Minibinder edits against an Opitutaceae acetolactate synthase

The starting design was an 86-residue minibinder modelled against acetolactate synthase from Opitutaceae, possibly a single domain of the enzyme. All structures and binding outcomes here are predictions, with no experimental measurements behind them.

Target: MAPALEPSHGHAAKAVLELRVRNHPGTMSHITGLFARRAFNLEAIACAPVGDGATSAMLLLVANEPRLEQVVRQLERLYDVLSVRPRSDLTPEFFTRWIHDGGER

Starting design: SVVDAMRREAERHARAFSAFVRENRDFPRPFDLTLGVIERVGDRAMVFVFRFNPETERFERIGERPVDFNYPDINPMTVLLLEPRQ

The binder's fourth strand paired with the target's backbone, Thr78, Leu80 and Leu82 hydrogen-bonding to target Cys47, Ile45 and Glu43. The binder's Met77, Val79 and Leu81 rested against the target helix running from Phe94 to His100. Its own first two helices met another target helix, between Met28 and Arg37.

1. Mutant p.Phe27Tyr/p.Leu82Pro was predicted to bind far more weakly than the starting design. No reliable pose emerged. Binder Phe27, in helix 2, had touched target Ala36, while Leu82 had paired with target Glu43. Proline lacks a backbone NH and probably disrupted that pairing, though the tyrosine was not tested separately.

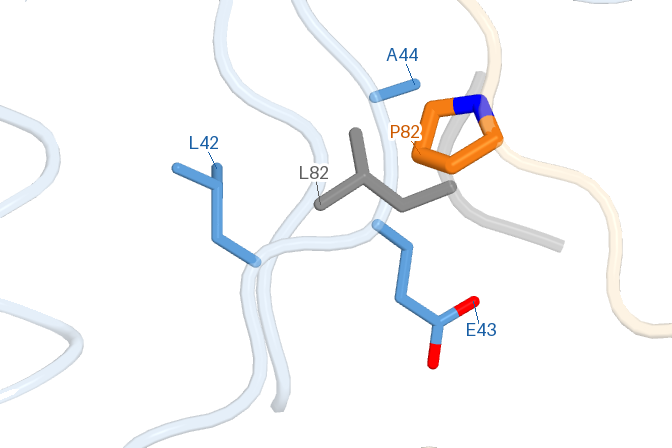
The p.Leu82Pro edit beside target Leu42, Glu43 and Ala44, with the old side chain gray, the new one orange and target residues blue. Throughout, dashed lines are the polar contacts of just the one model drawn; a bond that most other predictions lack is treated as absent in the text.

2. With p.Phe17Gln/p.Leu81Val, the modelled association deteriorated. In binder helix 1, Phe17 had lain against target Thr32, whereas glutamine only grazed Leu42, and neighbouring contacts with target Ala36 and Arg37 disappeared. Valine at 81 kept target Phe95 and Ile99 but lost Thr96 and His100. Either loss of nonpolar surface could have been responsible.

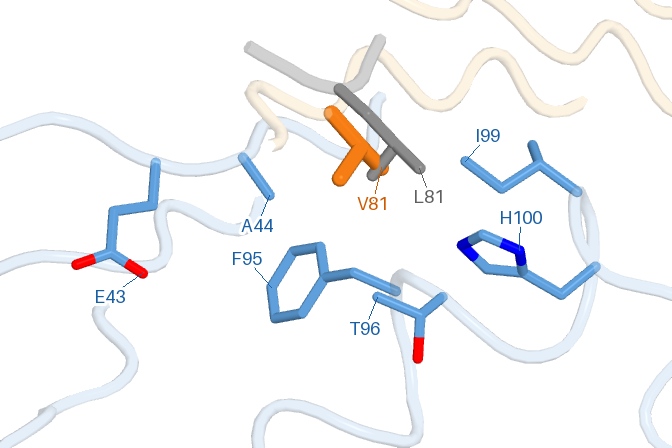
The p.Leu81Val edit among target Phe95, Thr96, Ile99 and His100.

3. The edits p.Ile38Leu/p.Arg65Asn sharply lowered predicted affinity. The complex could not be modelled with confidence. Binder Ile38, in strand 1, had packed against target Trp98. Arg65, in strand 3, had hydrogen-bonded to the backbone of target Arg97 and Trp98 and formed a salt bridge with Asp101. Short, neutral asparagine seems a poor substitute, but the leucine may also have mattered.

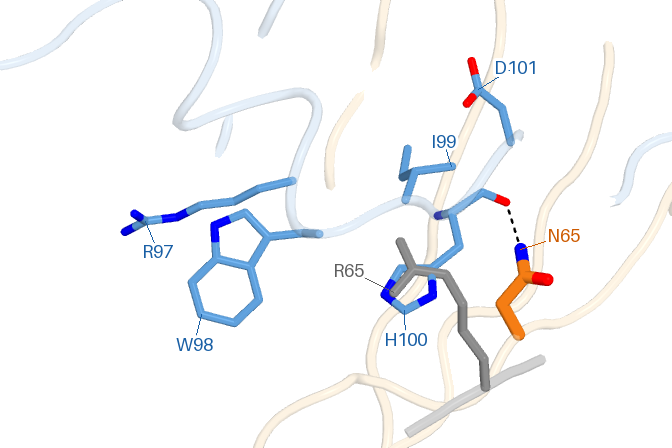
The p.Arg65Asn edit beside the target stretch from Arg97 to Asp101.

4. For p.Leu81Arg, the prediction was much weaker binding. Leucine had fitted among target Phe95, Thr96, Ile99 and His100, and arginine retained only Ile99. This lone edit suggests that a long, charged side chain suits the largely nonpolar site badly.

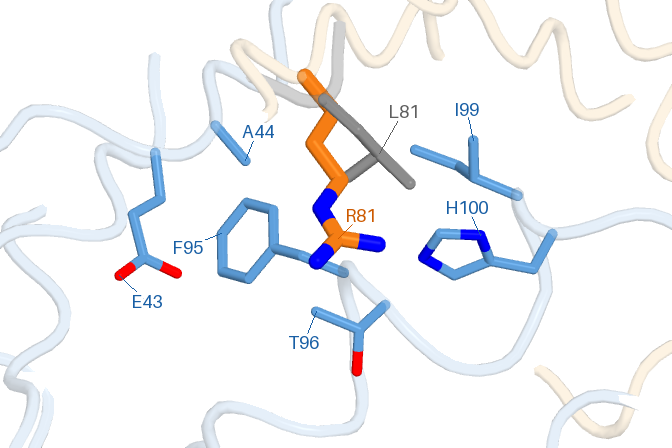
The p.Leu81Arg edit facing target Phe95, Thr96, Ile99 and His100.

5. With p.Val47Ala/p.Glu55Asp, the computed association weakened. Binder Val47, in strand 2, had only brushed target Trp98. Alanine packed against it, as did binder Val49 and Val79, but Met77 lost that ring and Val79 lost target Ile99. Loop position 55 had no lasting target contact either way. Rearranged packing around the tryptophan may explain the decline.

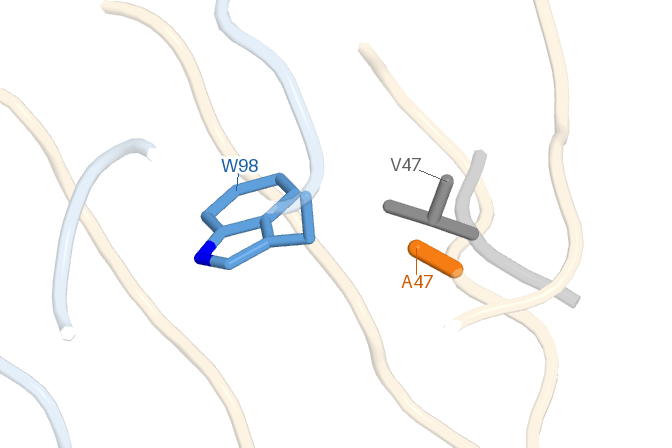
The p.Val47Ala edit near target Trp98.

6. Modified by p.Ile38Asn/p.Thr78Lys, the binder lost much of its predicted affinity. Its placement became uncertain. Asparagine put a polar group where isoleucine had covered target Trp98, and lysine replaced a strand-favoring threonine paired with target Cys47. Either could have unsettled the interface.

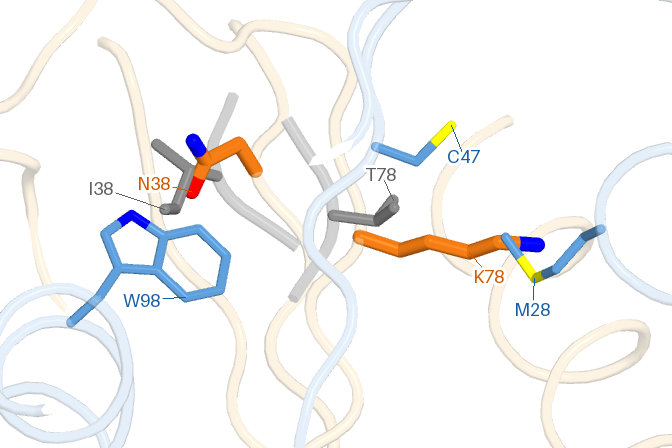
The p.Ile38Asn/p.Thr78Lys edits with target Met28, Cys47 and Trp98.

7. Mutant p.Asn75Thr was predicted to bind more weakly. The asparagine, in the binder loop before strand 4, had lightly touched target Pro49, and threonine made no persistent contact. So small a contact change hardly explains the result, though an altered loop shape might.

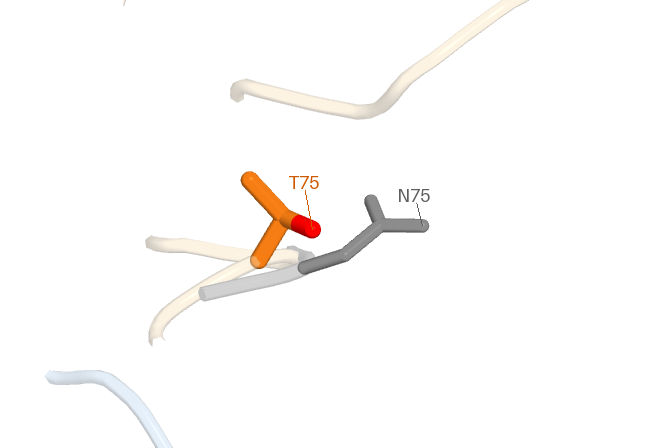
The p.Asn75Thr edit, with no target residue close enough to draw.

8. With p.Gly36Trp, the modelled association deteriorated severely. No dependable pose was found. Binder Gly36, in strand 1, had sat just within reach of target Ile99, so there was probably no room for an indole ring.

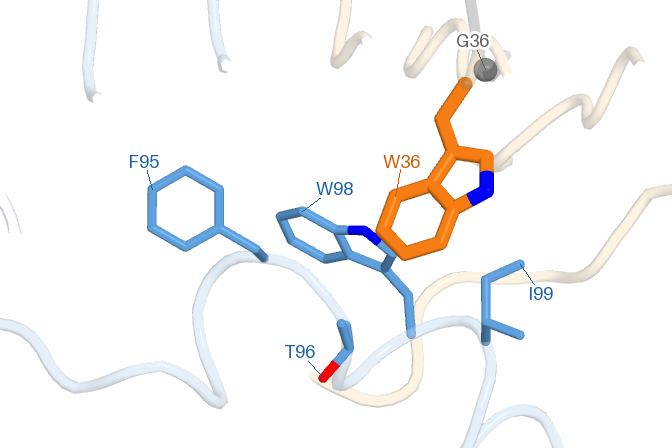
The p.Gly36Trp edit beside target Phe95, Thr96, Trp98 and Ile99.

9. Through p.Phe17Tyr/p.Pro28Phe, predicted affinity rose. Tyrosine preserved the contact with target Thr32. Binder Pro28, in helix 2, had made no stable contact, whereas Phe28 took over target Ala36 from Phe27. Binder His13 also gained a hydrogen bond to target Ser29. The helices may have seated better, although neither edit can be credited alone. Both were carried forward in the working design.

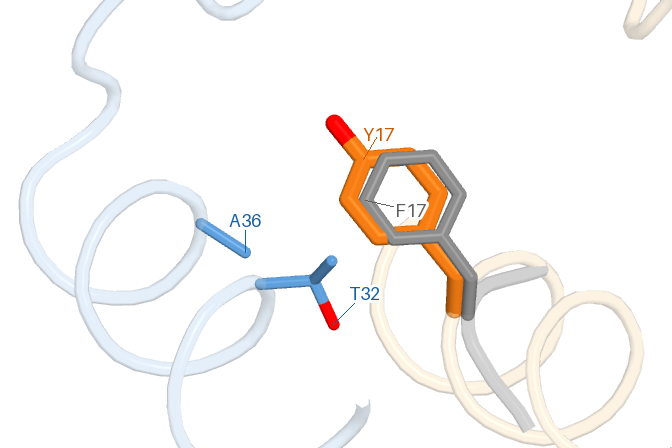
The p.Phe17Tyr edit near target Thr32 and Ala36.

10. For p.Arg65Lys/p.Leu81Ile, predicted binding was weaker than in the working design. Lysine traded arginine's bonds to the backbone of target Arg97 and Trp98 for one to the His100 backbone and a salt bridge with Asp101. Isoleucine lost target Phe95, and binder Glu83 lost its bond to His100. Preserving charge and hydrophobicity was apparently not enough without the original shapes.

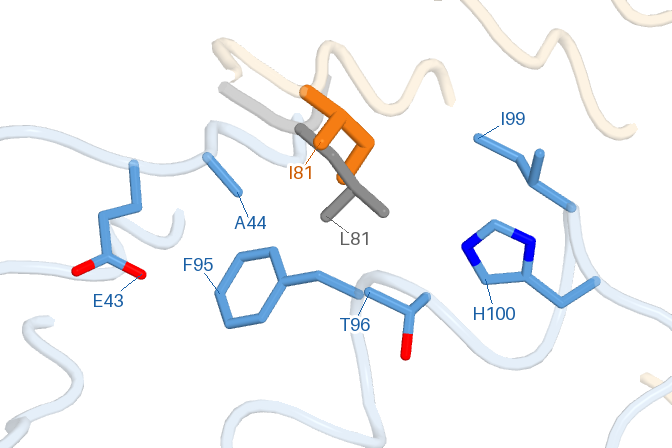
The p.Leu81Ile edit among target Phe95, Thr96, Ile99 and His100.

11. With p.Phe28Met/p.Arg65Pro, the computed association fell away steeply. The model gave no trustworthy pose. Methionine replaced the ring on target Ala36, while proline could not reproduce arginine's hydrogen bonds and may have distorted binder strand 3. Their effects could not be separated.

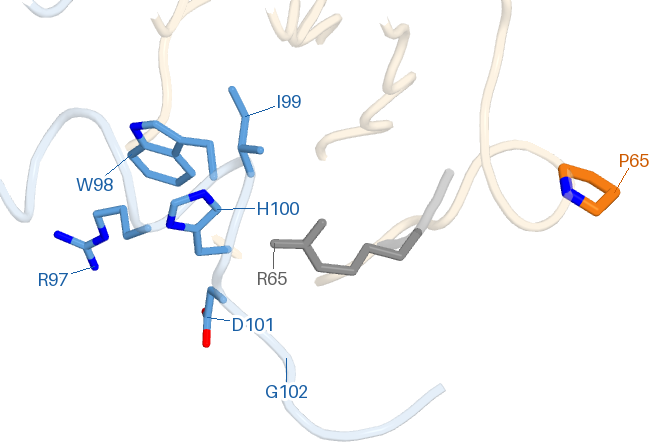
The p.Arg65Pro edit laid onto the earlier design's pose, beside target Arg97 through Gly102.

12. The edits p.Phe20Ser/p.Leu81Tyr reduced predicted affinity. In binder helix 1, serine gave up phenylalanine's packing against target Ala36 and Arg37. Tyr81 kept target Thr96 and Ile99, reached Ala44 and hydrogen-bonded to Glu43, but lost Phe95. The bond from binder Glu83 to target His100 also went. The new contacts apparently did not offset these losses.

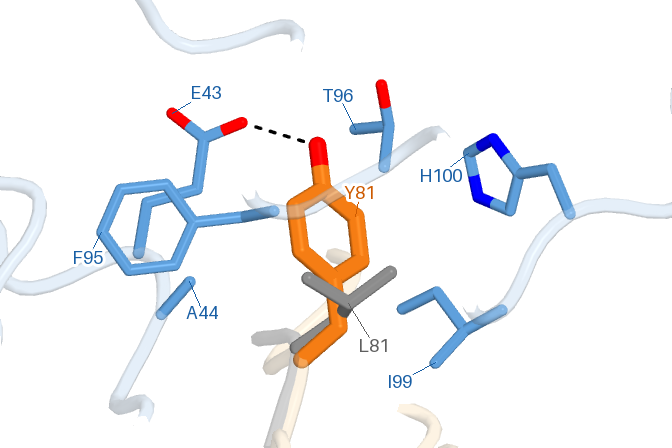
The p.Leu81Tyr edit with target Glu43, Ala44, Phe95, Thr96 and Ile99.

13. Mutant p.Val79Ile/p.Leu81Lys was predicted to bind much more weakly. Isoleucine kept target Ala46 and Phe95 but exchanged Ile99 for Trp98, and lysine lost Phe95. A positive charge at 81 was the likelier problem, given the arginine result, though the bulkier isoleucine may have contributed.

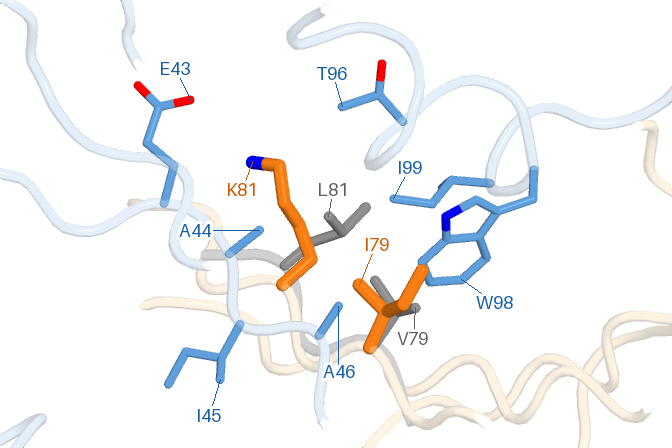
The p.Val79Ile/p.Leu81Lys edits near target Ala46, Thr96, Trp98 and Ile99.

14. With p.Val79Lys, the modelled association worsened drastically. The binder could not be placed reliably. Valine had nestled among target Ala46, Phe95 and Ile99, where lysine would presumably bury an unpaired charge.

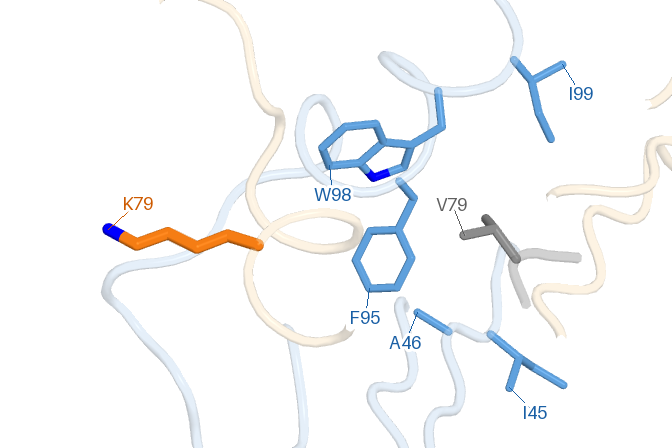
The p.Val79Lys edit laid onto the earlier design's pose, near target Ala46, Phe95 and Ile99.

15. After p.Val67Met, predicted affinity dropped sharply. This binder loop residue went from skimming target Trp98 to packing against it, and binder Ile74 and Val79 gained contacts with target Ala48 and Trp98, respectively. However, binder Tyr17, Phe20 and Phe28 lost target Thr32, Arg37 and Ala36. The longer side chain may have tilted the binder away from that helix.

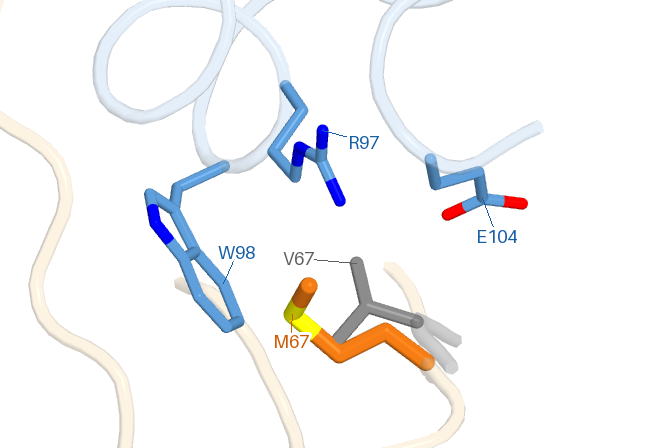
The p.Val67Met edit near target Arg97, Trp98 and Glu104.

16. For p.Glu83Val, the prediction was far weaker binding. The glutamate, in binder strand 4, had hydrogen-bonded to target His100, which a valine side chain cannot do. Valine made no lasting contact, and binder Leu81 lost target Thr96, suggesting that the polar link had steadied this end of the strand.

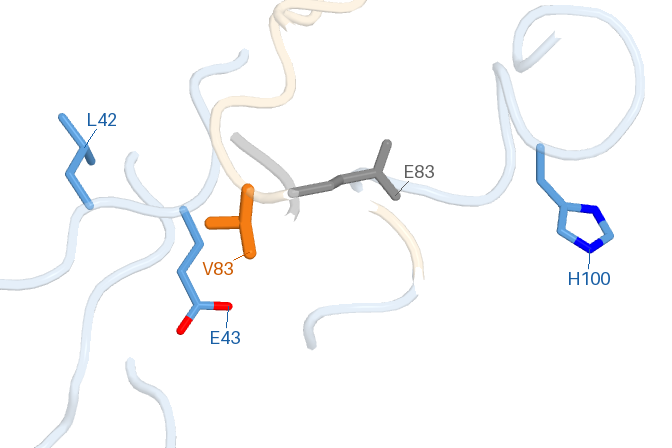
The p.Glu83Val edit near target Leu42, Glu43 and His100.

17. With p.Arg65Leu/p.Leu82Ile, the computed association declined greatly. Leucine merely brushed target Trp98, without arginine's hydrogen bonds. Ile82 kept the backbone pairing with target Glu43 but packed against Leu42 instead. Binder Thr34 lost target Ile99, and Glu83 lost His100. Removing arginine was a plausible cause, but it was not isolated.

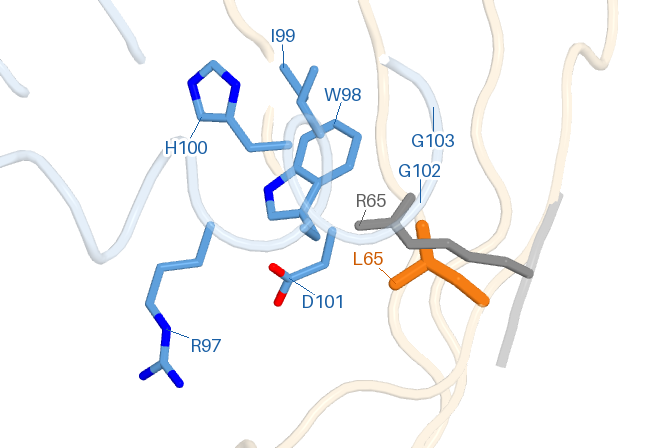
The p.Arg65Leu edit beside the target stretch from Arg97 to Gly103.

18. Through p.Asp68Glu, predicted affinity increased. Both acids, in a binder loop, only grazed target Trp98, so local contacts did not explain the gain. Farther away, binder Tyr17 moved from target Thr32 to Met28, Phe20 gained Met28 and Ser29, and His13 lost both. The edit was kept in the working design.

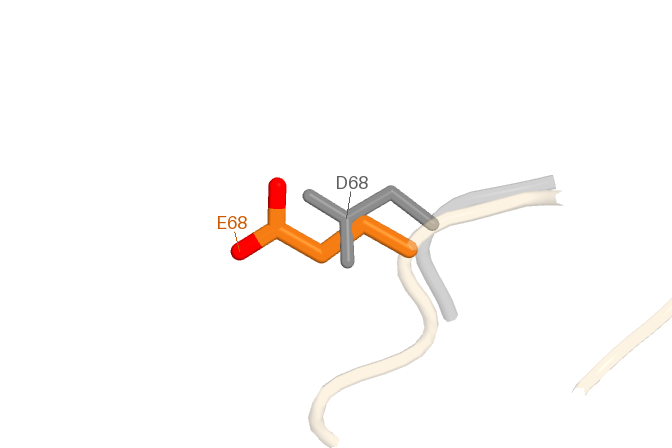
The p.Asp68Glu edit, with no target residue near enough to be shown.

The best design overall carried p.Phe17Tyr/p.Pro28Phe/p.Asp68Glu and was predicted to bind far better than the start. In its confidently modelled interface, binder Asn24 hydrogen-bonded to target Ser29, and Phe27 lay against target Thr32, Phe35, Ala36 and Leu42. Phe28 was no longer among the contacts, so its role remained uncertain.

Final design: SVVDAMRREAERHARAYSAFVRENRDFFRPFDLTLGVIERVGDRAMVFVFRFNPETERFERIGERPVEFNYPDINPMTVLLLEPRQ

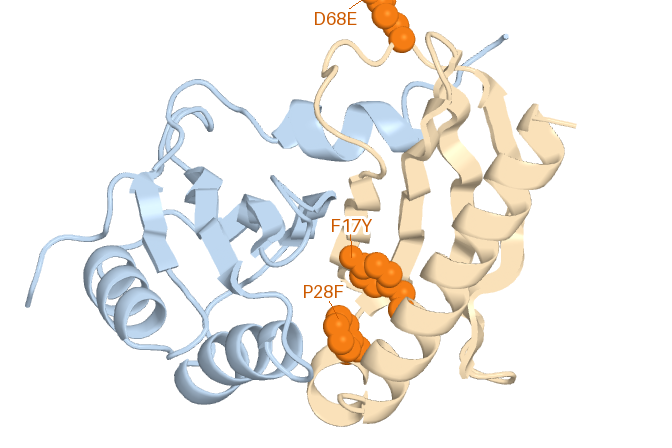
The final complex, with the target pale blue, the binder pale orange and side chains that differ from the start as orange spheres.

Against this target, the predictions favor a binder strand paired with target Glu43, Ile45 and Cys47 through positions 82, 80 and 78. They favor compact nonpolar side chains beside that pairing, with binder Val79 and Leu81 on target Phe95 and Ile99, and Met77 on target Ala48, Phe94 and Trp98. Target Trp98 is further covered by binder Ile38, Val47, Phe69 and Tyr71, while aromatic residues at binder positions 17, 20 and 27 suit the target helix from Met28 to Ala36.

Among the binder's polar residues, the predictions support Arg65 for bonding to the target backbone, although it was only ever changed alongside another residue. They also support Asn75, Glu68 and Glu83, even though the last one's bond to target His100 was absent from the final model. They disfavor positive charge at binder positions 79 and 81, added bulk at 36 and 67, and probably proline in the strands.